Researcher: The target is a DUF4369 domain-containing protein from Sphingobacterium: MKSNYFILLFLLITISTTGGIYGQVRVVEKAEREIYRSGKNTAYEIGSFELKNGQRKIYFRDCNEKENKLSFGEVILQSQQDFDYLYTVITDGFNQKVDLPIKIDLGDSYLFLHYDKVIGATILQIGHAYKNTPYKKMLSTTLSKKDINKLFEK

The starting design is a 91-residue minibinder: DSEEIEKEFIKLLRKYLKNNSKEDLHDLLQFLKDNKDQSADRFFRILEVLEEEFDEEEDADDDDDDDDMTKEQKYVKDLKELKELFKKLKQ

Here is the predicted structure of the unmutated complex.
């Protein structure tokens, strides 16, 4: 009646010519699931990931880098609710006349939403800066509403 | 400052797309020339994103092509032409 021990023992046999229980299979927990990635290996790279415990990560290559040095902004949202709320804030900004960047407090950092209108179209850049180094602000590539929908799995 | 350069580019681009004048085109291309070593790729990205935004409103409901292009189709055409002109200037 302990049939799952046979399965586990079978796995150990296939792996453990090295000696018993100590050399056995360990389950490695997946750290991330990719939601979206655009511009892979380019200066315009941006993407989003689902982390364990429901956290979400948004990352982007810094478009303000003067030198040819790789620099990435990274933003961690603590929950799916925070991630979904950020989506509503961003999409609401596409529908509004925004003269100044929208500033969002993430705890140890700020997120900035820079909108520009060109005729009837709106474009966005996302900015990020840690509170302890506010002048080291990173800016994403220019983003469409379609890019935002993909980043947030919408 | 690169943020100020992008704001000025967008201002010139808006003016050209709205008025479609030769003077506005000249001003826009001259601005590109003055900033191409620093910002050309960012200008291209802006043009691509705007083209996508205008094309996203594509005419699912537009079943006839009487009456000439829609405004959005005109903007897409103008943006595509600008991208070609920018490629020539980068050389």
């Amino acid at each position: 009646m302990k049939s799952n021990y046979f399965i586990l023992l079978f796995l150990l046999i296939t792996i453990s010519t090295t000696g018993g229980i100590y050399g056995q299979v360990r389950v490695v927990e997946k750290a991330e699931r990719e939601i979206y990635r655009s511009g892979k290996n380019t200066a315009y790279e941006i993407g989003s990931f689902e982390l364990k415990n429901g956290q979400r990560k948004i990352y982007f290559r810094d478009c303000n880098e003067k030198e040819n040095k790789l620099s990435f902004g990274e933003v961690i949202l603590q929950s799916q609710q925070d991630f979904d709320y950020l989506y509503t804030v961003i999409t609401d900004g596409f529908n509004q006349k925004v003269d100044l960047p929208i500033k969002i407090d993430l705890g140890d950092s700020y997120l900035f939403l820079h909108y520009d209108k060109v005729i009837g179209a709106t474009i966005l850049q996302i900015g990020h800066a840690y509170k302890n180094t506010p002048y080291k602000k990173m800016l994403s590539t220019t983003l469409s509403k379609k890019d935002i929908n993909k980043l947030f799995e919408k | 400052d690169s943020e100020e350069i992008e704001k000025e580019f967008i201002k010139l681009l808006r003016k050209y797309l709205k008025n479609n004048s030769k003077e506005d085109l000249h001003d826009l291309l001259q601005f590109l020339k003055d900033n191409k070593d620093q910002s050309a790729d960012r200008f291209f990205r802006i043009l691509e994103v705007l083209e996508e935004e205008f094309d996203e409103e594509e005419d699912a409901d537009d079943d006839d092509d009487d009456d000439d292009m829609t405004k959005e189709q005109k903007y897409v055409k103008d943006l595509k032409e600008l991208k070609e002109l920018f490629k020539k200037l980068k050389q």

Where do they meet?

Modeller: Binder helices 1 and 2 lie against the target's stretch from Asp116 to Ile123, while helix 2 also reaches Thr141 through Asp147, Tyr44, Cys63 and Asn64. All structures and outcomes here are computed, not measured.

Researcher: The first trial is I10L in helix 1, where Ile10 rests against target Asp116. Is it predicted to at least equal the starting design?

Modeller: Yes, it surpasses it and becomes the current lead. Leu10 keeps Asp116 and adds target Ile123, while binder Arg14 gains target Val118. Leucine's branch sits farther from the backbone, which probably helps it reach this hydrophobic patch.

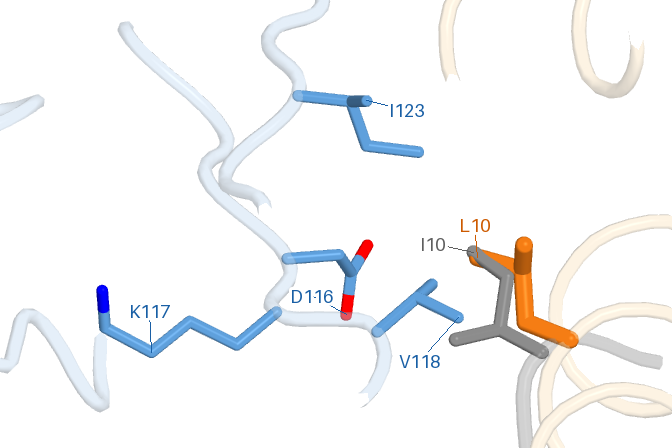
I10L near target Asp116, Val118 and Ile123, with the old side chain gray, the new one orange and target residues blue. Throughout, dashed lines are the polar contacts of just the one model drawn; the text counts only contacts that most of the models share.

Researcher: S2D replaces a helix 1 serine that hydrogen-bonds to target Asn64. Does predicted binding exceed, retain or fall short of the current lead's?

Modeller: It retains it, so the lead stands. Asp2 only grazes target Cys63 and Asn64, suggesting that the hydrogen bond contributes little.

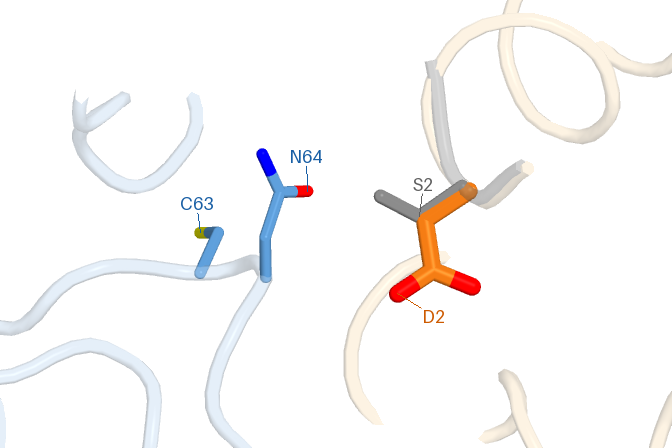
S2D beside target Cys63 and Asn64.

Researcher: In helix 2, Phe54 lies against target Ala121. Does F54A gain or lose predicted affinity?

Modeller: It loses a great deal and is dropped. Ala54 makes no lasting contact; a methyl group probably cannot fill the space the ring occupied.

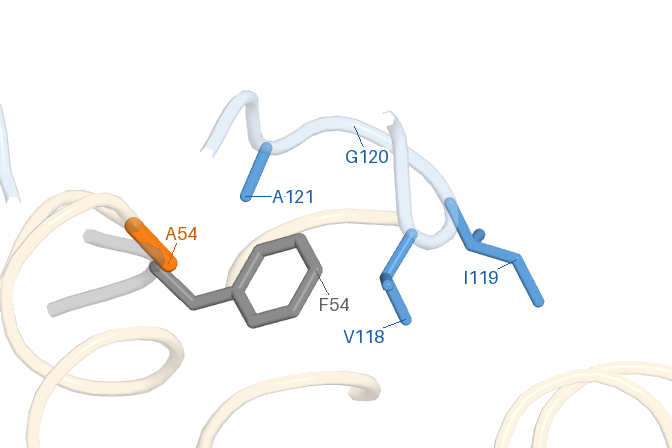
F54A with target Val118 through Ala121.

Researcher: Val49, in helix 2, sits against target Ile123, Thr142 and Ser144. Does V49L leave predicted binding intact?

Modeller: No, it impairs it, so valine stays. Leu49 trades Ile123 for Leu143. Despite new polar contacts elsewhere, binder Leu50 loses Ile123 and Arg45 loses its hydrogen bond to the Thr142 backbone. The extra bulk may crowd the helix.

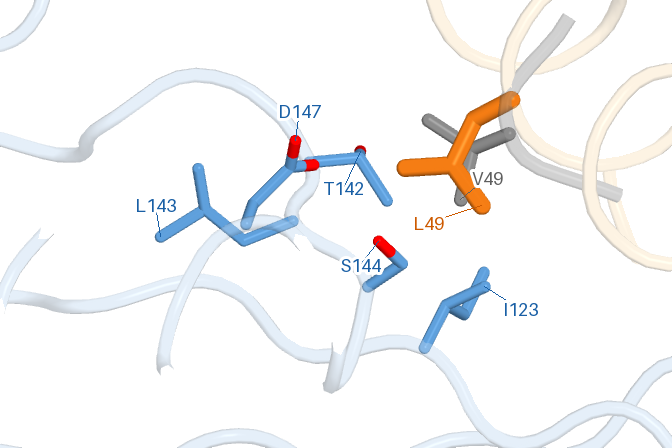
V49L among target Ile123, Thr142, Leu143 and Ser144.

Researcher: Next come E6N and E53H. Glu6, in helix 1, brushes target Gln125; Glu53, in helix 2, contacts Ala121 and Ser144 and hydrogen-bonds to the Lys145 backbone. Is the pair predicted to be at least as good as the current lead?

Modeller: Yes, it matches it, without replacing it. Asn6 hydrogen-bonds to Gln125, while His53 keeps only Ala121. A gain and a loss may cancel, or both may be minor.

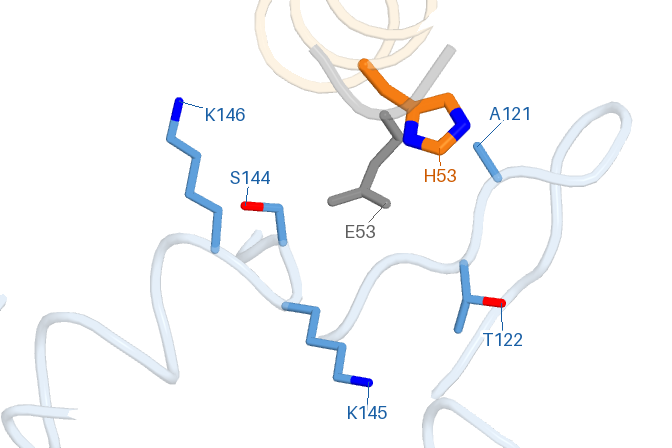
E53H near target Ala121, Ser144 and Lys145.

Researcher: L10P changes the leucine touching target Asp116 and Ile123. Where does its predicted binding stand?

Modeller: Far short of the current lead, so leucine stays. Pro10 hardly reaches target Asp116 and Val118. Proline also lacks the backbone NH a helix needs, and probably distorts helix 1.

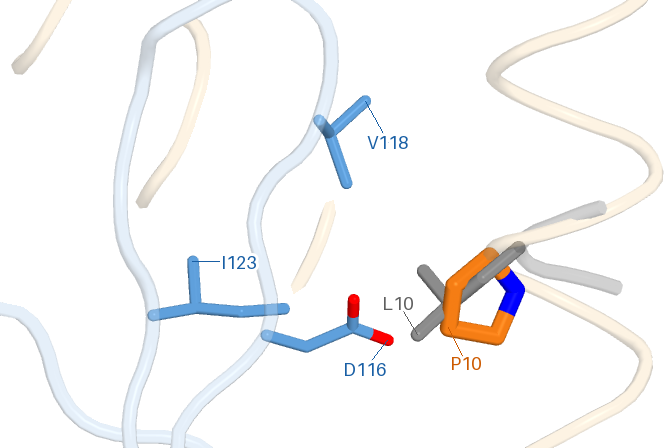
L10P with target Asp116, Val118 and Ile123.

Researcher: L10I and V49I go in together. Leu10 touches target Asp116 and Ile123; Val49 touches Ile123, Thr142 and Ser144. Does predicted affinity rise or fall?

Modeller: It falls, and neither is kept. Ile10 contacts Val118 and Ile123, while Ile49 swaps Ile123 for Leu143, with the same losses at Arg45 and Leu50 as before. Crowding is plausible again, but undoing I10L could also explain it.

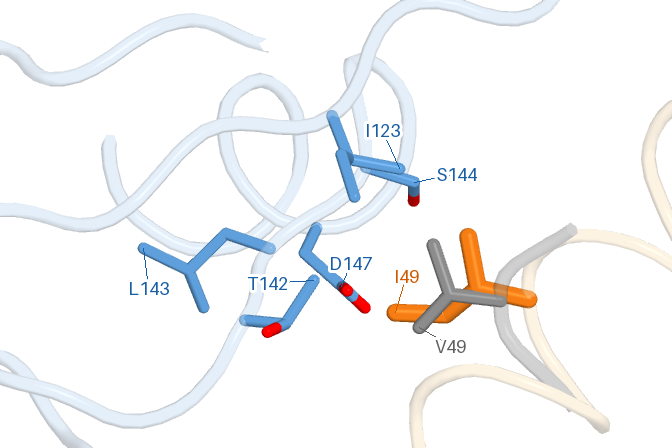
V49I among target Ile123, Thr142, Leu143 and Ser144.

Researcher: Glu57, in helix 2, has no stable target contact. Does modelled binding survive E57M?

Modeller: Yes, and it improves, making this the current lead. Met57 settles against target Gly120 and Ala121. These tiny residues probably leave an open surface that suits a flexible, nonpolar side chain.

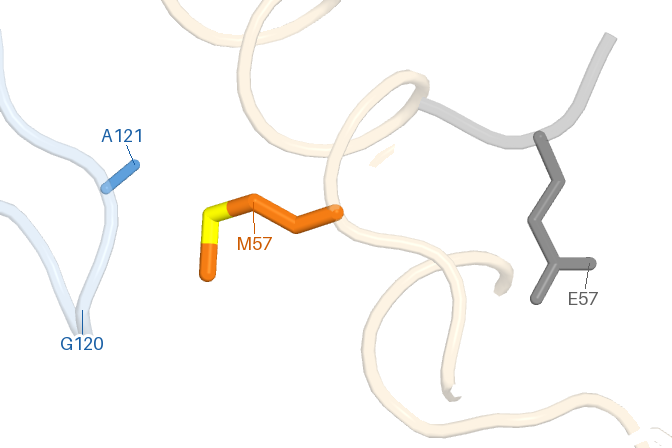
E57M by target Gly120 and Ala121, with the old binder laid onto the new pose.

Researcher: Now R14K with V49A. Arg14, in helix 1, forms a salt bridge with target Asp116, hydrogen-bonds to the Lys117 backbone and touches Val118. Val49 still meets Ile123, Thr142 and Ser144. Does the prediction reach the current lead's level?

Modeller: It surpasses it, and both edits carry forward. Lys14 keeps only Val118 and Ala49 only Ser144. Binder Glu52 gains packing on Ser144, but Arg45 loses polar contacts to Thr142 and Asp147. A smaller residue 49 may let the helix seat better, though the contacts don't explain the gain and neither edit is isolated.

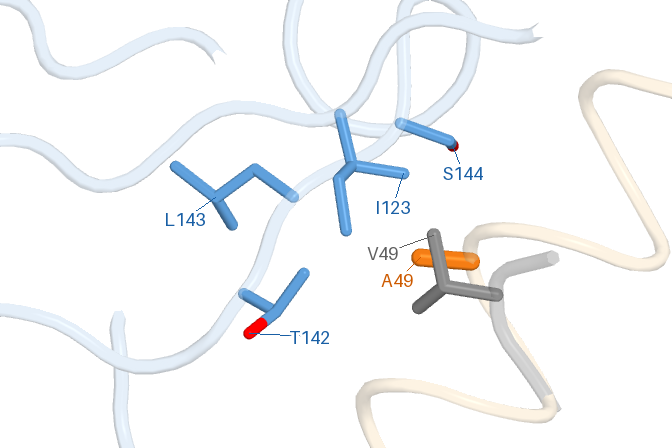
V49A near target Ile123, Thr142 and Ser144.

Researcher: E6Q comes with E52D. Glu6 skims target Gln125; Glu52, in helix 2, packs against and hydrogen-bonds to Ser144, close to the like-charged Asp147. How does predicted binding compare?

Modeller: It exceeds the current lead's, so both are kept. Gln6 hydrogen-bonds to Gln125, while the shorter Asp52 has the same partners as before. The new bond may help, but Asn6 made one too without a net gain, so credit stays with the pair.

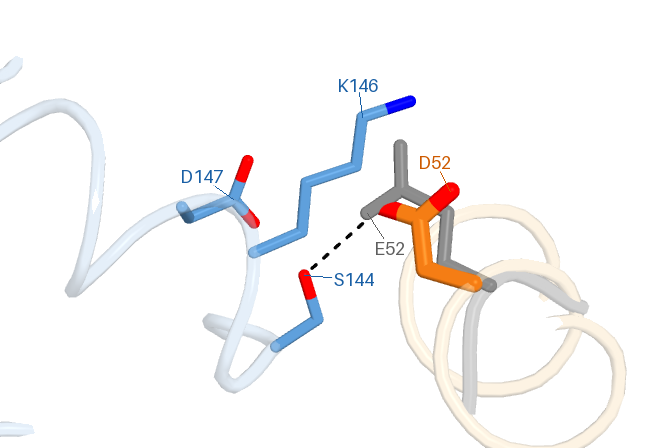
E52D with target Ser144, Lys146 and Asp147.

Researcher: Leu17, in helix 1, contacts target Ile119, and Leu50, in helix 2, contacts Val118 and Ile123. Do L17F and L50I together gain or lose predicted affinity?

Modeller: They lose it, and both leucines stay. Phe17 still meets Ile119, but binder Lys18 no longer does, and Ile50 exchanges Ile123 for Ile119. This hydrophobic patch seems sensitive to shape, though either edit could be responsible.

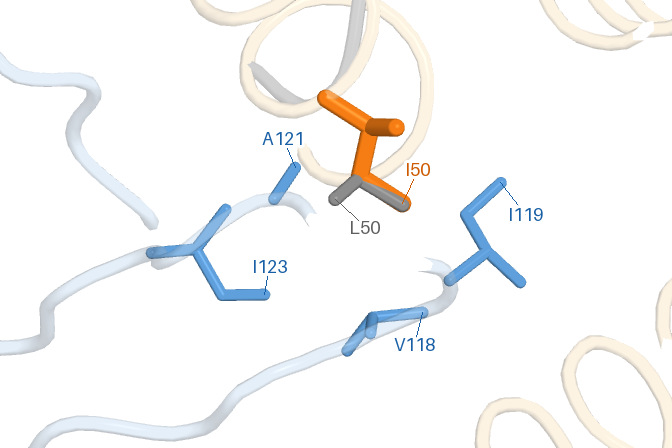
L50I among target Val118, Ile119 and Ile123.

Researcher: Asp41, in helix 2, leans on target Tyr44. Does D41N leave predicted binding intact?

Modeller: Yes, essentially untouched, and the lead stands. Asn41 has no persistent contact, so neither the charge nor that packing appears important.

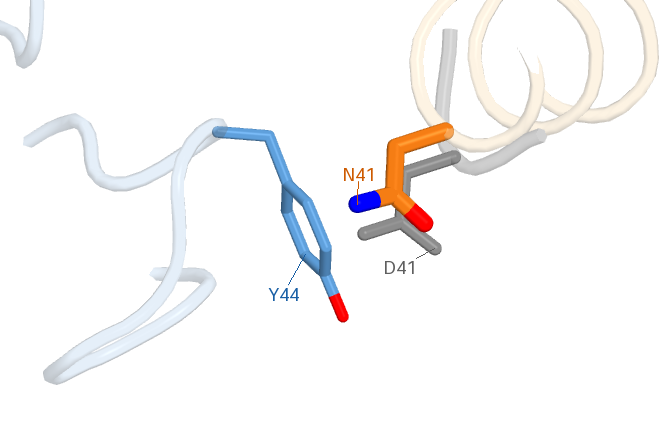
D41N beside target Tyr44.

Researcher: Q38T in helix 2 and A60N in a loop change residues without regular target contacts. Is the variant expected to be at least as good?

Modeller: Yes, it matches the current lead, which stays. Neither new side chain engages the target, which probably explains it.

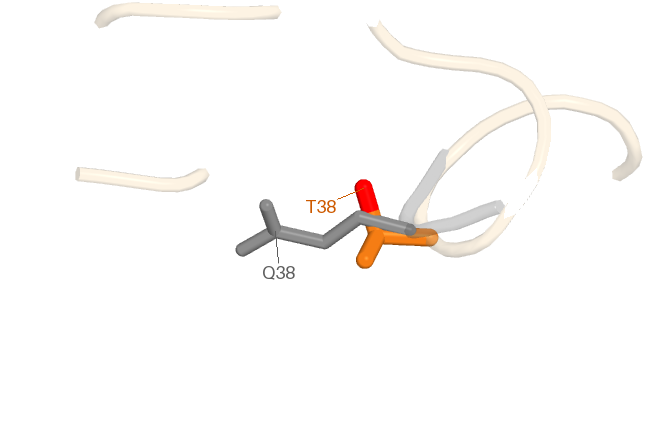
Q38T, with no target residue close enough to draw.

Researcher: Asn35, in helix 2, also lacks a steady partner. Is predicted binding with N35H higher, level or lower?

Modeller: Level, so the edit is left out. His35 finds no partner either. Binder Ser2 loses its bond to target Asn64, apparently at little cost.

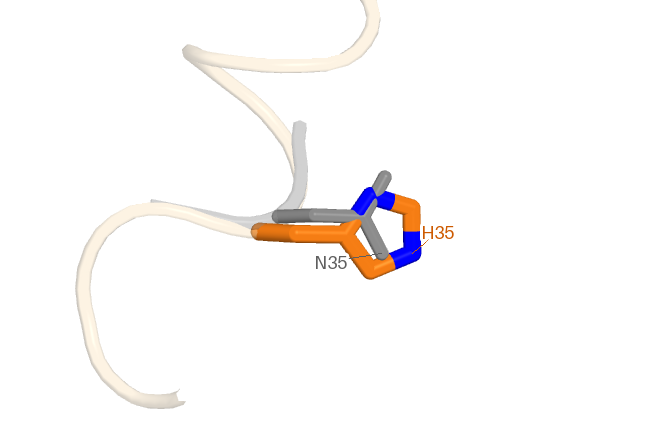
N35H, with no target residue near enough to show.

Researcher: S2D returns on the current lead, where Ser2 hydrogen-bonds to target Asn64. Does predicted affinity go up or down?

Modeller: Neither, and serine stays. Asp2 only brushes target Asn64 and Lys66, again suggesting a dispensable bond.

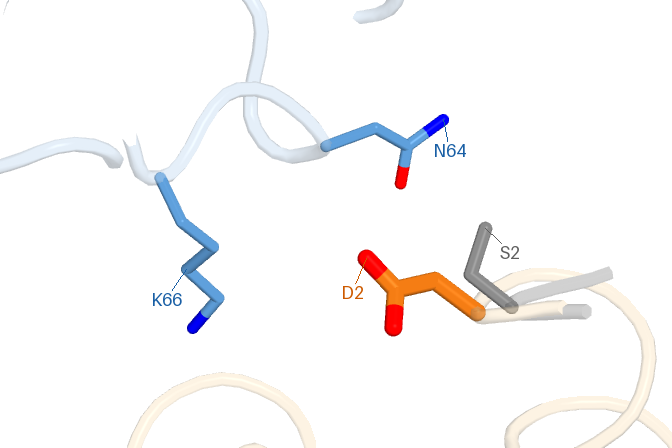
S2D near target Asn64 and Lys66.

Researcher: Glu53 now touches target Phe94 and Ser144 and hydrogen-bonds to the Lys145 backbone. Does E53F preserve modelled binding?

Modeller: No, it impairs it severely and is discarded. Phe53 lies against target Gly120, Ala121 and Thr122 instead, and binder Leu10, Arg42 and Ala49 each lose a contact. His53 also lacked the backbone bond yet was tolerated alongside E6N, so the larger, nonpolar ring may be disturbing the fit.

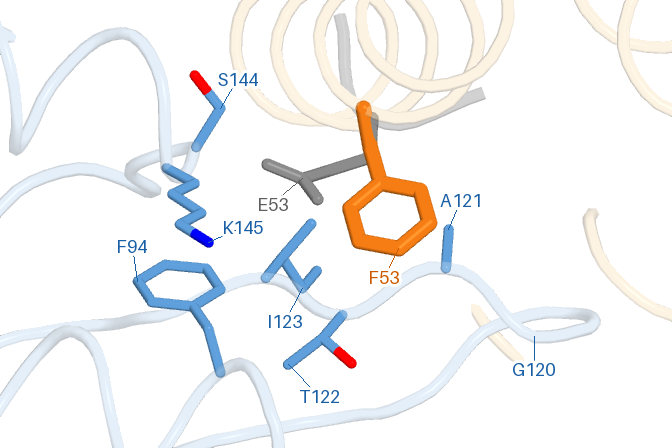
E53F with target Phe94, Gly120 through Thr122, Ser144 and Lys145.

Researcher: K74R alters a helix 3 lysine with no consistent target contact. Does it hold the current lead's predicted level?

Modeller: Yes, it matches it and is not adopted. Arg74 keeps the charge and likewise stays off the target.

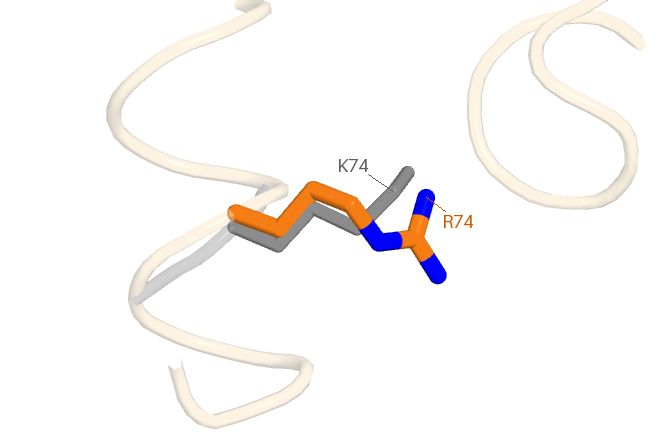
K74R, with no target residue within drawing range.

Researcher: Q38T and D41N are now combined. Gln38 has no fixed partner, and Asp41 touches target Tyr44. Does the pair exceed, retain or fall short of the current lead's predicted binding?

Modeller: It retains it, leaving the lead unchanged. Thr38 grazes target Lys66, and this time Asn41 keeps Tyr44. Both positions seem tolerant.

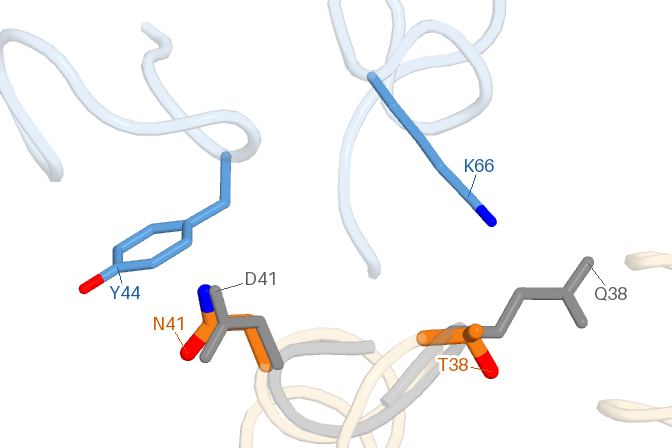
D41N and Q38T with target Tyr44 and Lys66.

Researcher: Which design is best overall?

Modeller: The one carrying E6Q, I10L, R14K, V49A, E52D and E57M. It has a confidently modelled interface and is predicted to bind far better than the start: DSEEIQKEFLKLLKKYLKNNSKEDLHDLLQFLKDNKDQSADRFFRILEALEDEFDEMEDADDDDDDDDMTKEQKYVKDLKELKELFKKLKQ

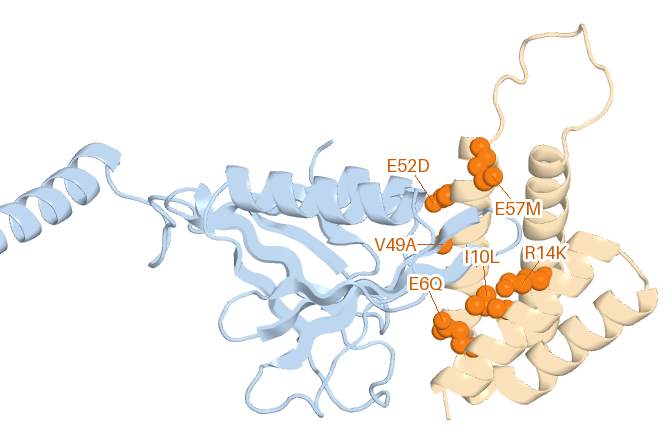
The final complex, with the target pale blue, the binder pale orange and side chains that differ from the start as orange spheres.

Researcher: What does this target want from a binder?

Modeller: The predictions favor well-fitted nonpolar side chains along target Asp116 to Ile123: leucine at binder positions 10, 17 and 50, a large residue such as phenylalanine at 54, and methionine at 57. Near target Thr142 to Lys145, they favor a small residue at 49 and a polar one such as glutamate at 53. Ala49 with Lys14, and Gln6 with Asp52, are supported only as pairs. Positions 2, 35, 38, 41, 60 and 74 tolerate the edits tried. The predictions argue against proline at 10, alanine at 54, phenylalanine at 53, extra bulk at 49, and Phe17 combined with Ile50.